# Tuning a minibinder against a DUF493 domain-containing protein

The target was a DUF493 domain-containing protein from Flavobacteriia: MTNISQKSNDFYKRFEIQLKESQNWPGSYIFKFIIKNNSKDLDKLKMILSNYKGDLNVKSSDKGNYKSISFESFVISPSEVIDIYKRVSSLDNIISL

The starting minibinder was: MTEEERAFELFEDALETGDFEPLRFLPSPEIRAALSEVYFEAADEVADTYEDPDEVDPDEILAALPPGRRRRLLARIRRLLRRLFRRR

Predicted complex (target, then binder):
């Protein structure tokens, strides 16, 4: 059967390596999230992100079916980036890019 | 493989599988932002063709595109990536 915990750890381990290679740390990182156009998913995401220092920008899609959230944050380490993604992943209806 | 080719292949694979998580592995924030925008608007363009778009995720919408729409989306992605990597 699947080893979901081990696959999740392996995915984030590879991501951490890529983050270390892609830029210097501490540094700025831009998170991208996509949600359906309903206000409670945005409120939940804002609540999680409010624990981190950064600038949040919200854009609606052309026909209004989705919202794109950009969060630019000064992040201490790749581990903090991953921690933020993991916290957001606890929400069911948010696509993190 | 070039970074441009890798970005295109990741998006193409994501359209086939419906799993767009691997796009965050792309190192360039400009490329990730551009692909996120195409993802976002492409799903939006066809969401209204569903009877209940709230019941369908954008990943599912994009993975279910007819071959013609899929080809046009991939062509748009290829042109976008060529433009962005030319500037680098």
């Amino acid at each position: 059967m699947t080893n979901i915990s081990q696959k999740s750890n392996d995915f984030y381990k590879r991501f951490e390596i890529q983050l270390k290679e892609s830029q210097n740390w501490p540094g700025s990182y831009i998170f991208k999230f996509i949600i359906k156009n309903n206000s409670k998913d945005l409120d939940k995401l804002k609540m999680i992100l409010s624990n981190y220092k950064g600038d949040l920008n919200v854009k609606s899609s052309d026909k209004g079916n989705y919202k794109s959230i950009s969060f630019e944050s000064f992040v201490i380490s790749p581990s903090e980036v991953i921690d933020i993604y993991k916290r957001v992943s606890s929400l069911d209806n948010i696509i993190s890019l | 493989m070039t970074e441009e080719e890798r970005a295109f292949e990741l998006f193409e694979d994501a359209l086939e599988t419906g799993d767009f998580e691997p796009l965050r592995f792309l190192p360039s924030p400009e490329i990730r932002a551009a692909l996120s925008e195409v993802y976002f608007e492409a799903a939006d363009e066809v969401a209204d063709t569903y009877e209940d778009p709230d019941e369908v995720d954008p990943d599912e919408i994009l993975a279910a595109l007819p071959p013609g729409r899929r080809r046009r989306l991939l062509a748009r992605i290829r042109r976008l990536l060529r433009r962005l990597f030319r500037r680098r």

All structures here were computed, and effects on binding were judged from those models rather than measured.

## Helix 3 and the target's strands

Trial 1 made the mutations E37D and A43V, and the predicted strength of binding grew. Both sat in binder helix 3. The shorter D37 switched its salt bridge from target K59 to K32, while V43 stayed against target Y66, offering that ring more hydrophobic surface than alanine had. Either could have helped, and the pair became the current lead.

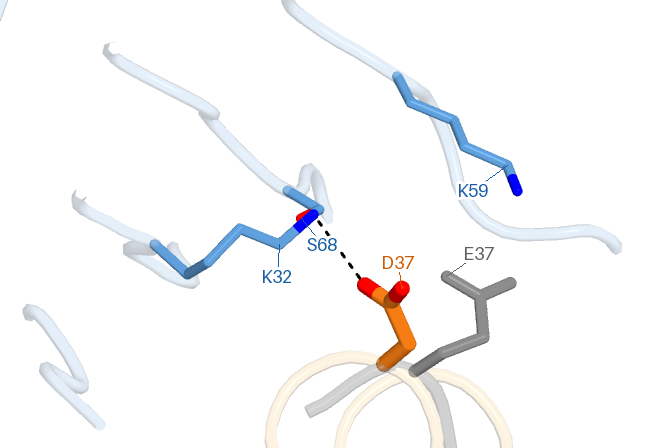
E37D near target K32, K59 and S68, with the old side chain gray, the new one orange and target residues blue. These views use one predicted model apiece and draw its polar contacts as dashes; the discussion ignores those that don't recur across predictions.

Trial 2 tried P29E, L35V and D48W, and the modelled complex was looser than the current lead's. Position 29 left target Y29 for a hydrogen bond to the I30 backbone, and V35 lost a marginal contact with target L97. W48 lay against target K63 but gave up aspartate's hydrogen bond to N65, possibly a poor exchange.

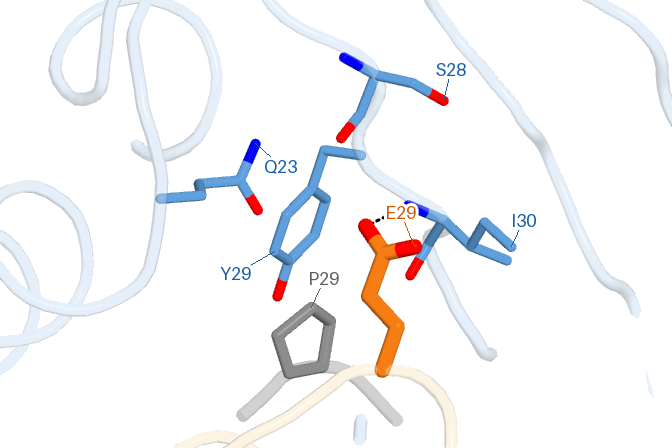
P29E beside target Q23, S28, Y29 and I30.

In trial 3, the F25M, S36R and D48Y variant's predicted affinity fell sharply. M25 still reached target F11 and F15, and R36 added hydrogen bonds to the target backbone at I30 and L97, so neither showed an obvious defect. Y48 repeated the loss of the bond to target N65. Placing arginine beside the target's positively charged K32 may also have been costly.

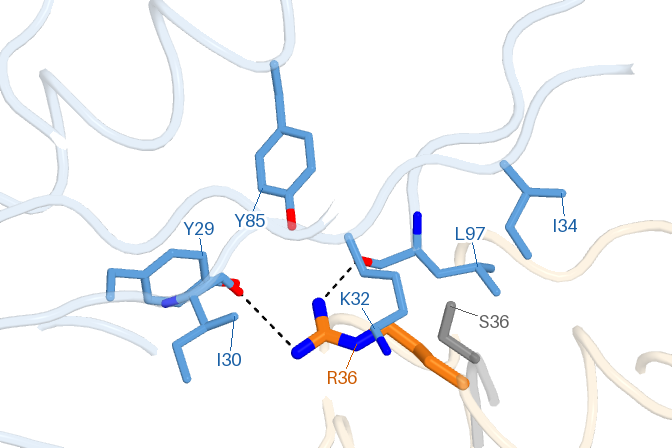
S36R among target I30, K32, I34 and L97.

## Helix 2 and the target's aromatic patch

My read on trial 4, with R24M, L26V and E41Q: a predicted gain in affinity. In binder helix 2, R24 had hydrogen-bonded to target Y12 and touched S96. M24 instead nestled among target F11, F15, Y85, S96 and L97. A flexible, nonpolar side chain suits such an aromatic patch, making it the likeliest contributor, since V26 only grazed the target and Q41 made no lasting contact. All three mutations entered the current lead.

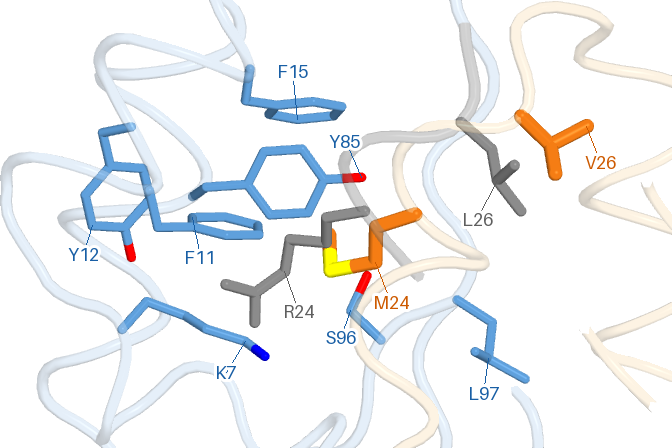
R24M and L26V with target F11, Y12, F15, Y85, S96 and L97.

## Around target I34 and Y66

Trial 5 introduced E55Q, P58M and I61F, and this variant was expected to bind less tightly than the current lead. In binder helix 4, position 58 swapped target K36 for I34, Y66 and I95. F61 hardly reached target Y66, and Q55 lost a faint contact with target K36. The new packing looked reasonable, but removing proline may have loosened the start of the helix.

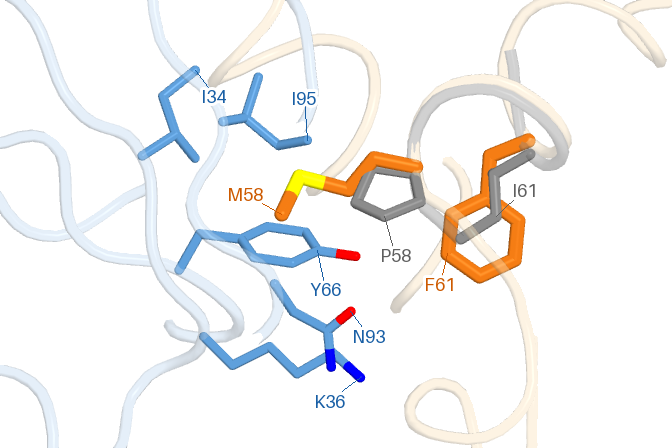
P58M and I61F near target I34, K36, Y66 and I95.

In trial 6, D19I and Y39W greatly reduced predicted binding. Isoleucine could not keep the hydrogen bond from binder loop residue D19 to the backbone of target M1. W39 met the same target residues as tyrosine had, I34, I95 and L97, so the larger ring found no new partners and may have fitted less comfortably.

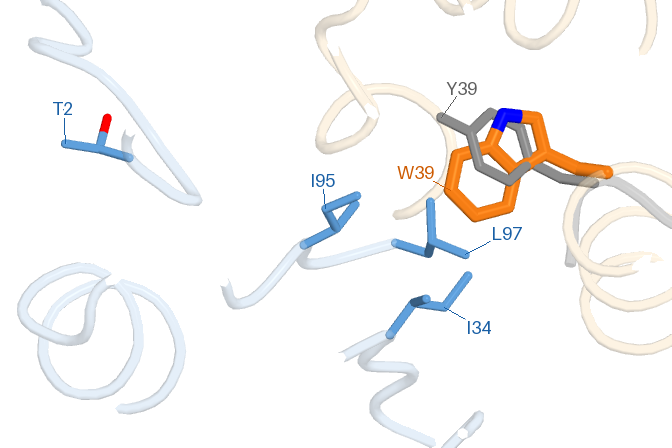
Y39W with target T2, I34, I95 and L97.

## The target's S61 to N65 loop and neighboring strands

For trial 7's F20D, P27S and D44L, the computed strength of binding shrank greatly. Binder D44 had hydrogen-bonded to target S61 and N65 and to the backbone of D62, K63 and N65. Leucine's side chain cannot make such bonds; it settled against target I34 and Y66, and the binder shifted. A new salt bridge from D20 to target K7 apparently did not compensate, and S27 stayed peripheral.

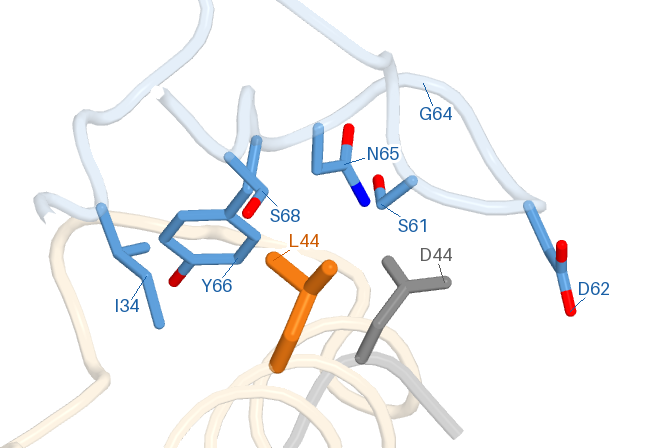
D44L with target I34, S61, D62, N65 and Y66.

Trial 8 combined F20W, S36F and A47Y, and the predicted complex was much looser than the current lead's. W20 lost contact with target T2, while Y47 kept alanine's partners, target N65 and Y66. F36 spread onto target I34 and I95, but binder Y39 came off target I34 and L97. I suspect the new ring crowded out its neighbor.

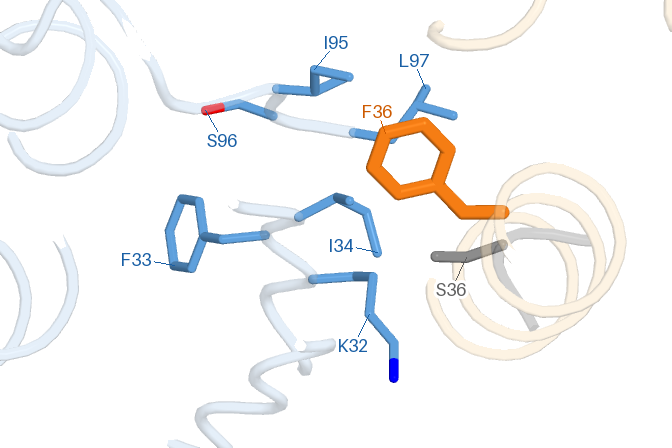
S36F among target K32, I34, I95 and L97.

In trial 9, the F20Q, E21Q and D44R variant's modelled affinity dropped steeply. Q20 picked up contacts along target I95 to L97, but Q21 lost the salt bridge to target K7. R44 traded the loop's hydrogen-bond network for a bond to target S68, and the binder again moved. A long, positive side chain seemed a poor substitute for a compact carboxylate.

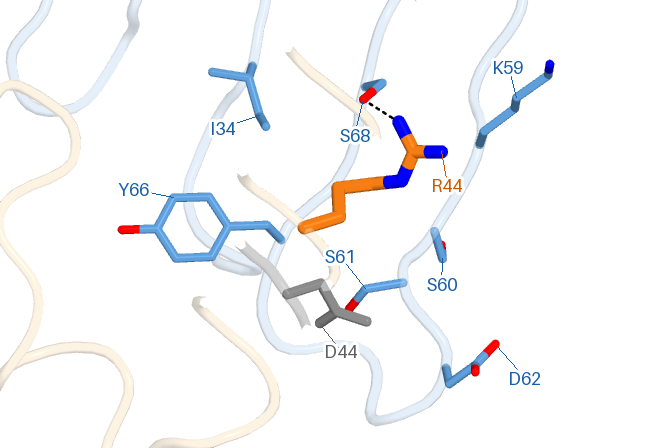
D44R near target K59, S61, D62 and S68.

Trial 10 brought F25L, D44H and P53E, which I read as a large loss in predicted affinity. The binder could not be placed reliably, so there were no new contacts to interpret. Previously, F25 had covered target F11, R14, F15 and Q18, and D44 had held the target loop. Both were likelier suspects than the outlying P53.

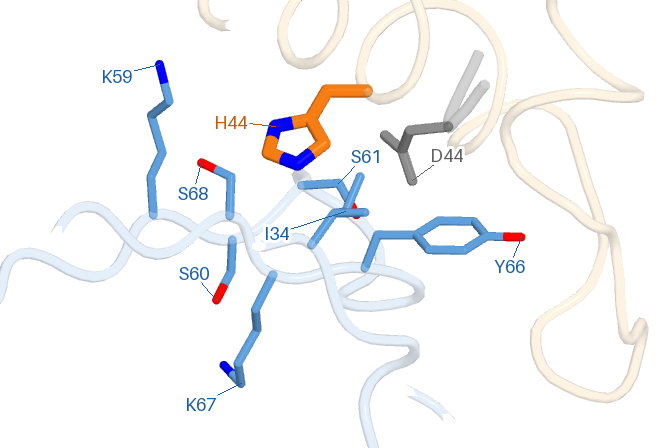
D44H with target K59, S60, S61, Y66 and S68.

Trial 11 tested L35F, D37Q and E55W, and the variant was predicted to bind far less tightly than the current lead. F35 only brushed target M1, and neutral Q37 lost the salt bridge to target K32. W55 gained target K36, Y66, N93 and I95 as partners, while binder D44 lost touch with target Y66. The added packing may have come at the expense of established contacts.

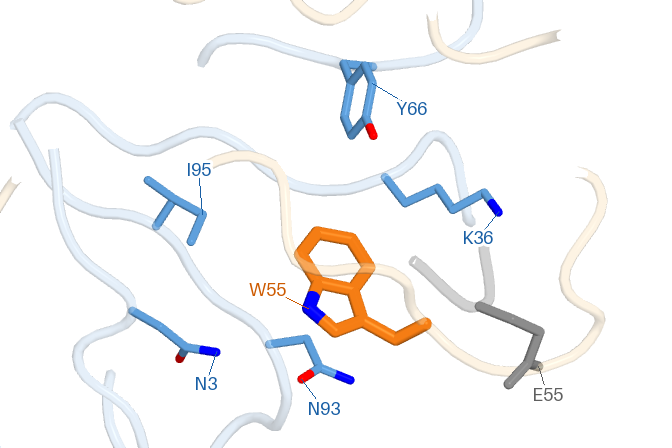
E55W beside target K36, Y66, N93 and I95.

## The aromatic patch and the center of helix 3

In trial 12, M24W and D44S strongly reduced computed binding. W24 retained methionine's partners and added a backbone hydrogen bond to target Q18. S44, however, scarcely reached target S61 and kept none of aspartate's hydrogen bonds. That pointed toward position 44, where being small and polar was apparently not enough, although tryptophan's bulk could also have mattered.

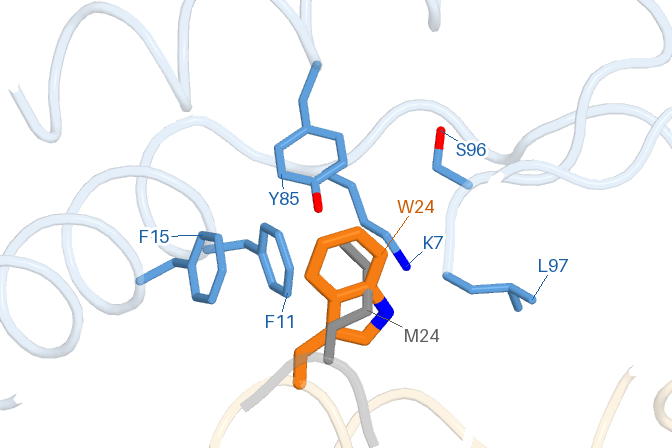
M24W among target F11, F15, Y85, S96 and L97.

With Y39E and F40W in trial 13, the expected strength of binding shrank markedly. E39 abandoned the target's hydrophobic I34, I95 and L97 for M1, as one might expect of a charge offered a greasy surface. W40 stayed on target I34, S61 and Y66 but no longer touched K59 or K67, despite its greater size.

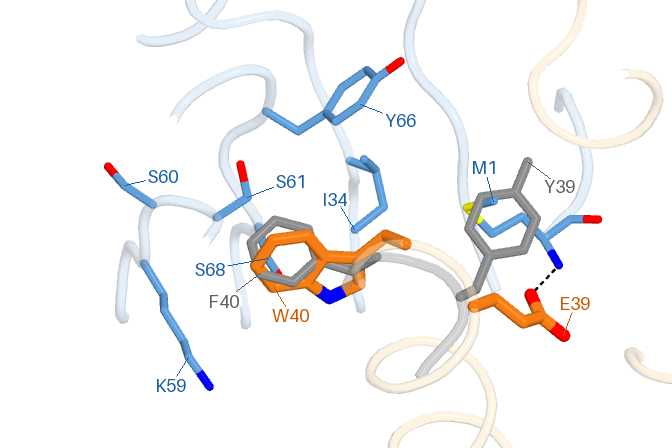
F40W and Y39E with target M1, I34, K59, S61 and Y66.

Trial 14 made E21S, S36T and F40L, and the modelled complex was tighter than the current lead's. T36 kept target K32 and L97 and added I34, plausibly through its extra methyl group. L40 preserved all of phenylalanine's partners except target S60, suggesting that no ring was needed. S21 still touched target F11 but lost the salt bridge to K7. Elsewhere, binder R32 and Q41 gained hydrogen bonds to the target backbone at I30 and D62, respectively. The three mutations joined the current lead together, their separate contributions unknown.

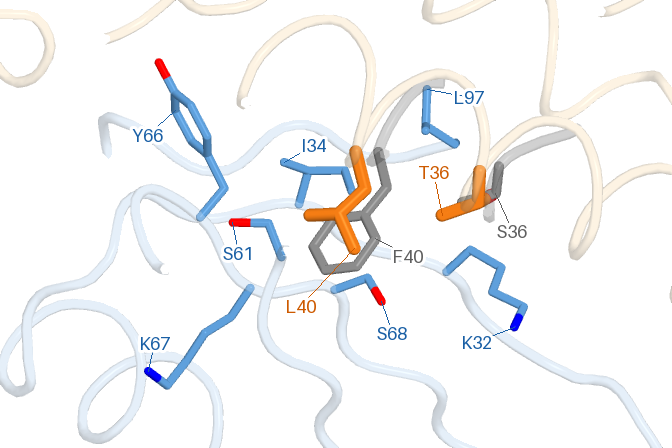
F40L and S36T with target K32, I34, S61, Y66 and L97.

In trial 15, the M24Q and D44T variant's predicted affinity decreased severely. No trustworthy binding arrangement emerged, so only the old contacts offered clues. Glutamine put a polar amide where methionine had met the target's aromatics, and threonine removed the carboxylate that had engaged the target loop. Both sites may have suffered at once.

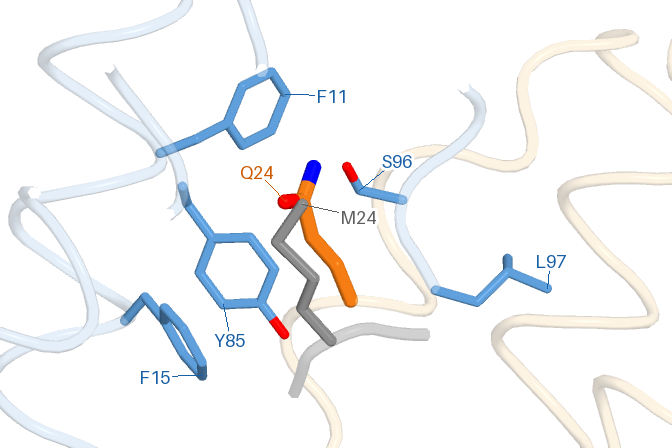
M24Q with target F11, F15, Y85, S96 and L97.

My take on trial 16, F25H and V43A: a large drop in expected affinity. H25 kept target F11 and F15 but lost R14 and Q18, and its smaller, more polar ring probably covered that helix less well. A43 still touched target Y66, with less surface to offer. Since this reversal came with another mutation, it did not establish valine's worth.

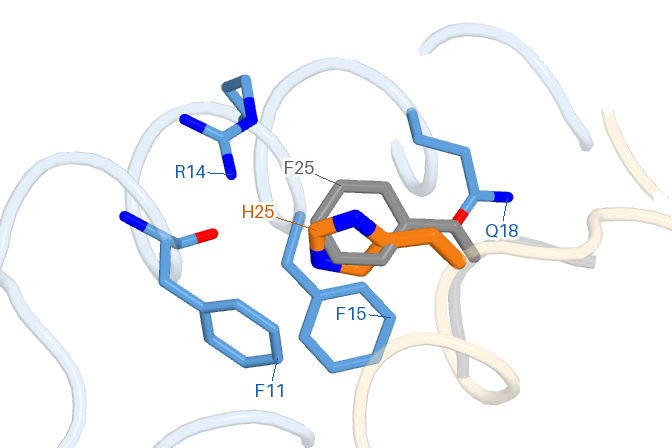
F25H beside target F11, R14, F15 and Q18.

## The target's Y29 to I34 strand and C terminus

Trial 17 combined M24Y, R32I and Y39W, and the variant was computed to bind much less tightly than the current lead. I32 lost arginine's contact with target Y29 and its hydrogen bond to the I30 backbone. Y24 and W39 both let go of target L97, as did binder L23. The bigger rings may have disturbed packing around that terminal leucine.

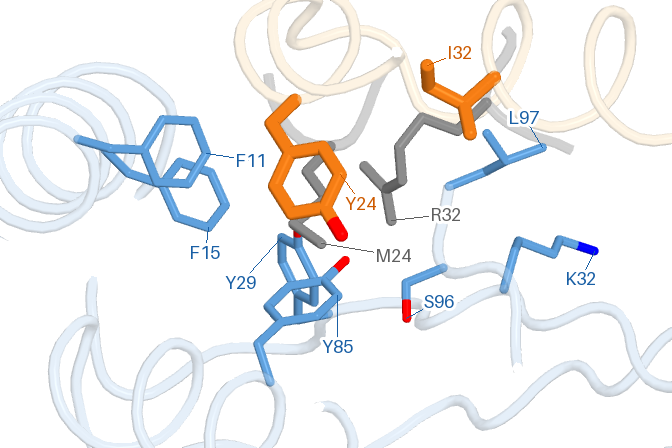
M24Y and R32I with target F11, F15, Y29, K32 and L97.

In trial 18, T36E and P53F cut predicted binding substantially. Locally, both looked attractive: E36 formed a salt bridge with target K32 and a hydrogen bond to S68, and the formerly peripheral position 53 now lay against target N65 and Y66. However, binder M24 lost target F11 and F15, and binder R6 approached the like-charged target R14. Those distant costs may have outweighed the local gains.

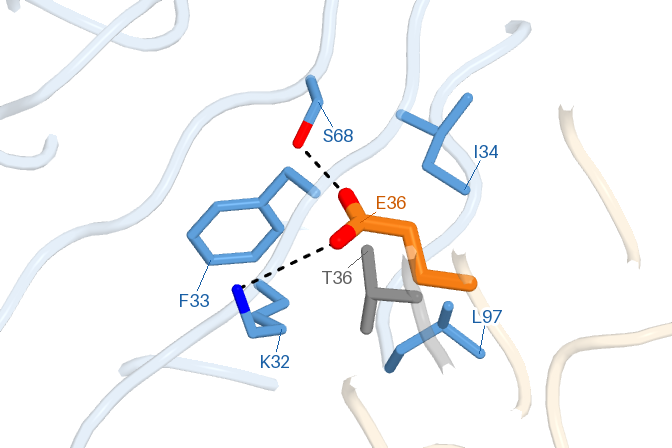
T36E among target K32, I34, S68 and L97.

## What this target wants from a binder

The best design came from trial 14 and carried E21S, R24M, L26V, S36T, E37D, F40L, E41Q and A43V. It had a confidently modelled interface and was predicted to bind far better than the starting design.

Its sequence was: MTEEERAFELFEDALETGDFSPLMFVPSPEIRAALTDVYLQAVDEVADTYEDPDEVDPDEILAALPPGRRRRLLARIRRLLRRLFRRR

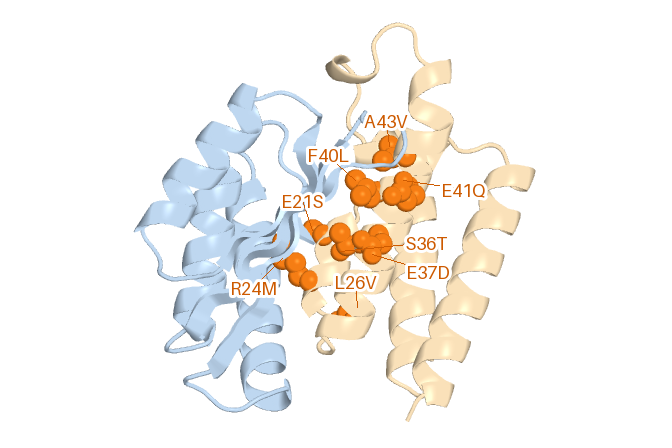
The whole final complex, with the target pale blue, the binder pale orange and side chains that differ from the start as orange spheres.

No mutation was tested alone, so the preferences at each position are inferences. On binder helix 2, the predictions favored flexible, nonpolar M24 among target F11, F15 and Y85, with F25 alongside. On helix 3, they favored R32 bonding to the target backbone and a closely fitted surface of T36, Y39, L40 and V43 across target I34, Y66 and L97. The most consistent preference was for binder D44, whose short carboxylate hydrogen-bonded into the target's S61 to N65 loop: every variant that replaced it fared far worse. Binder D37 and D48 supplied negative charge beside target lysines.

The predictions argued against bulky or charged residues at binder position 36, tryptophan or glutamate at 39, large rings at 24 or 48, and replacing F25. Overall, they favored modest side-chain adjustments that kept both the target's aromatic patch and its polar loop engaged.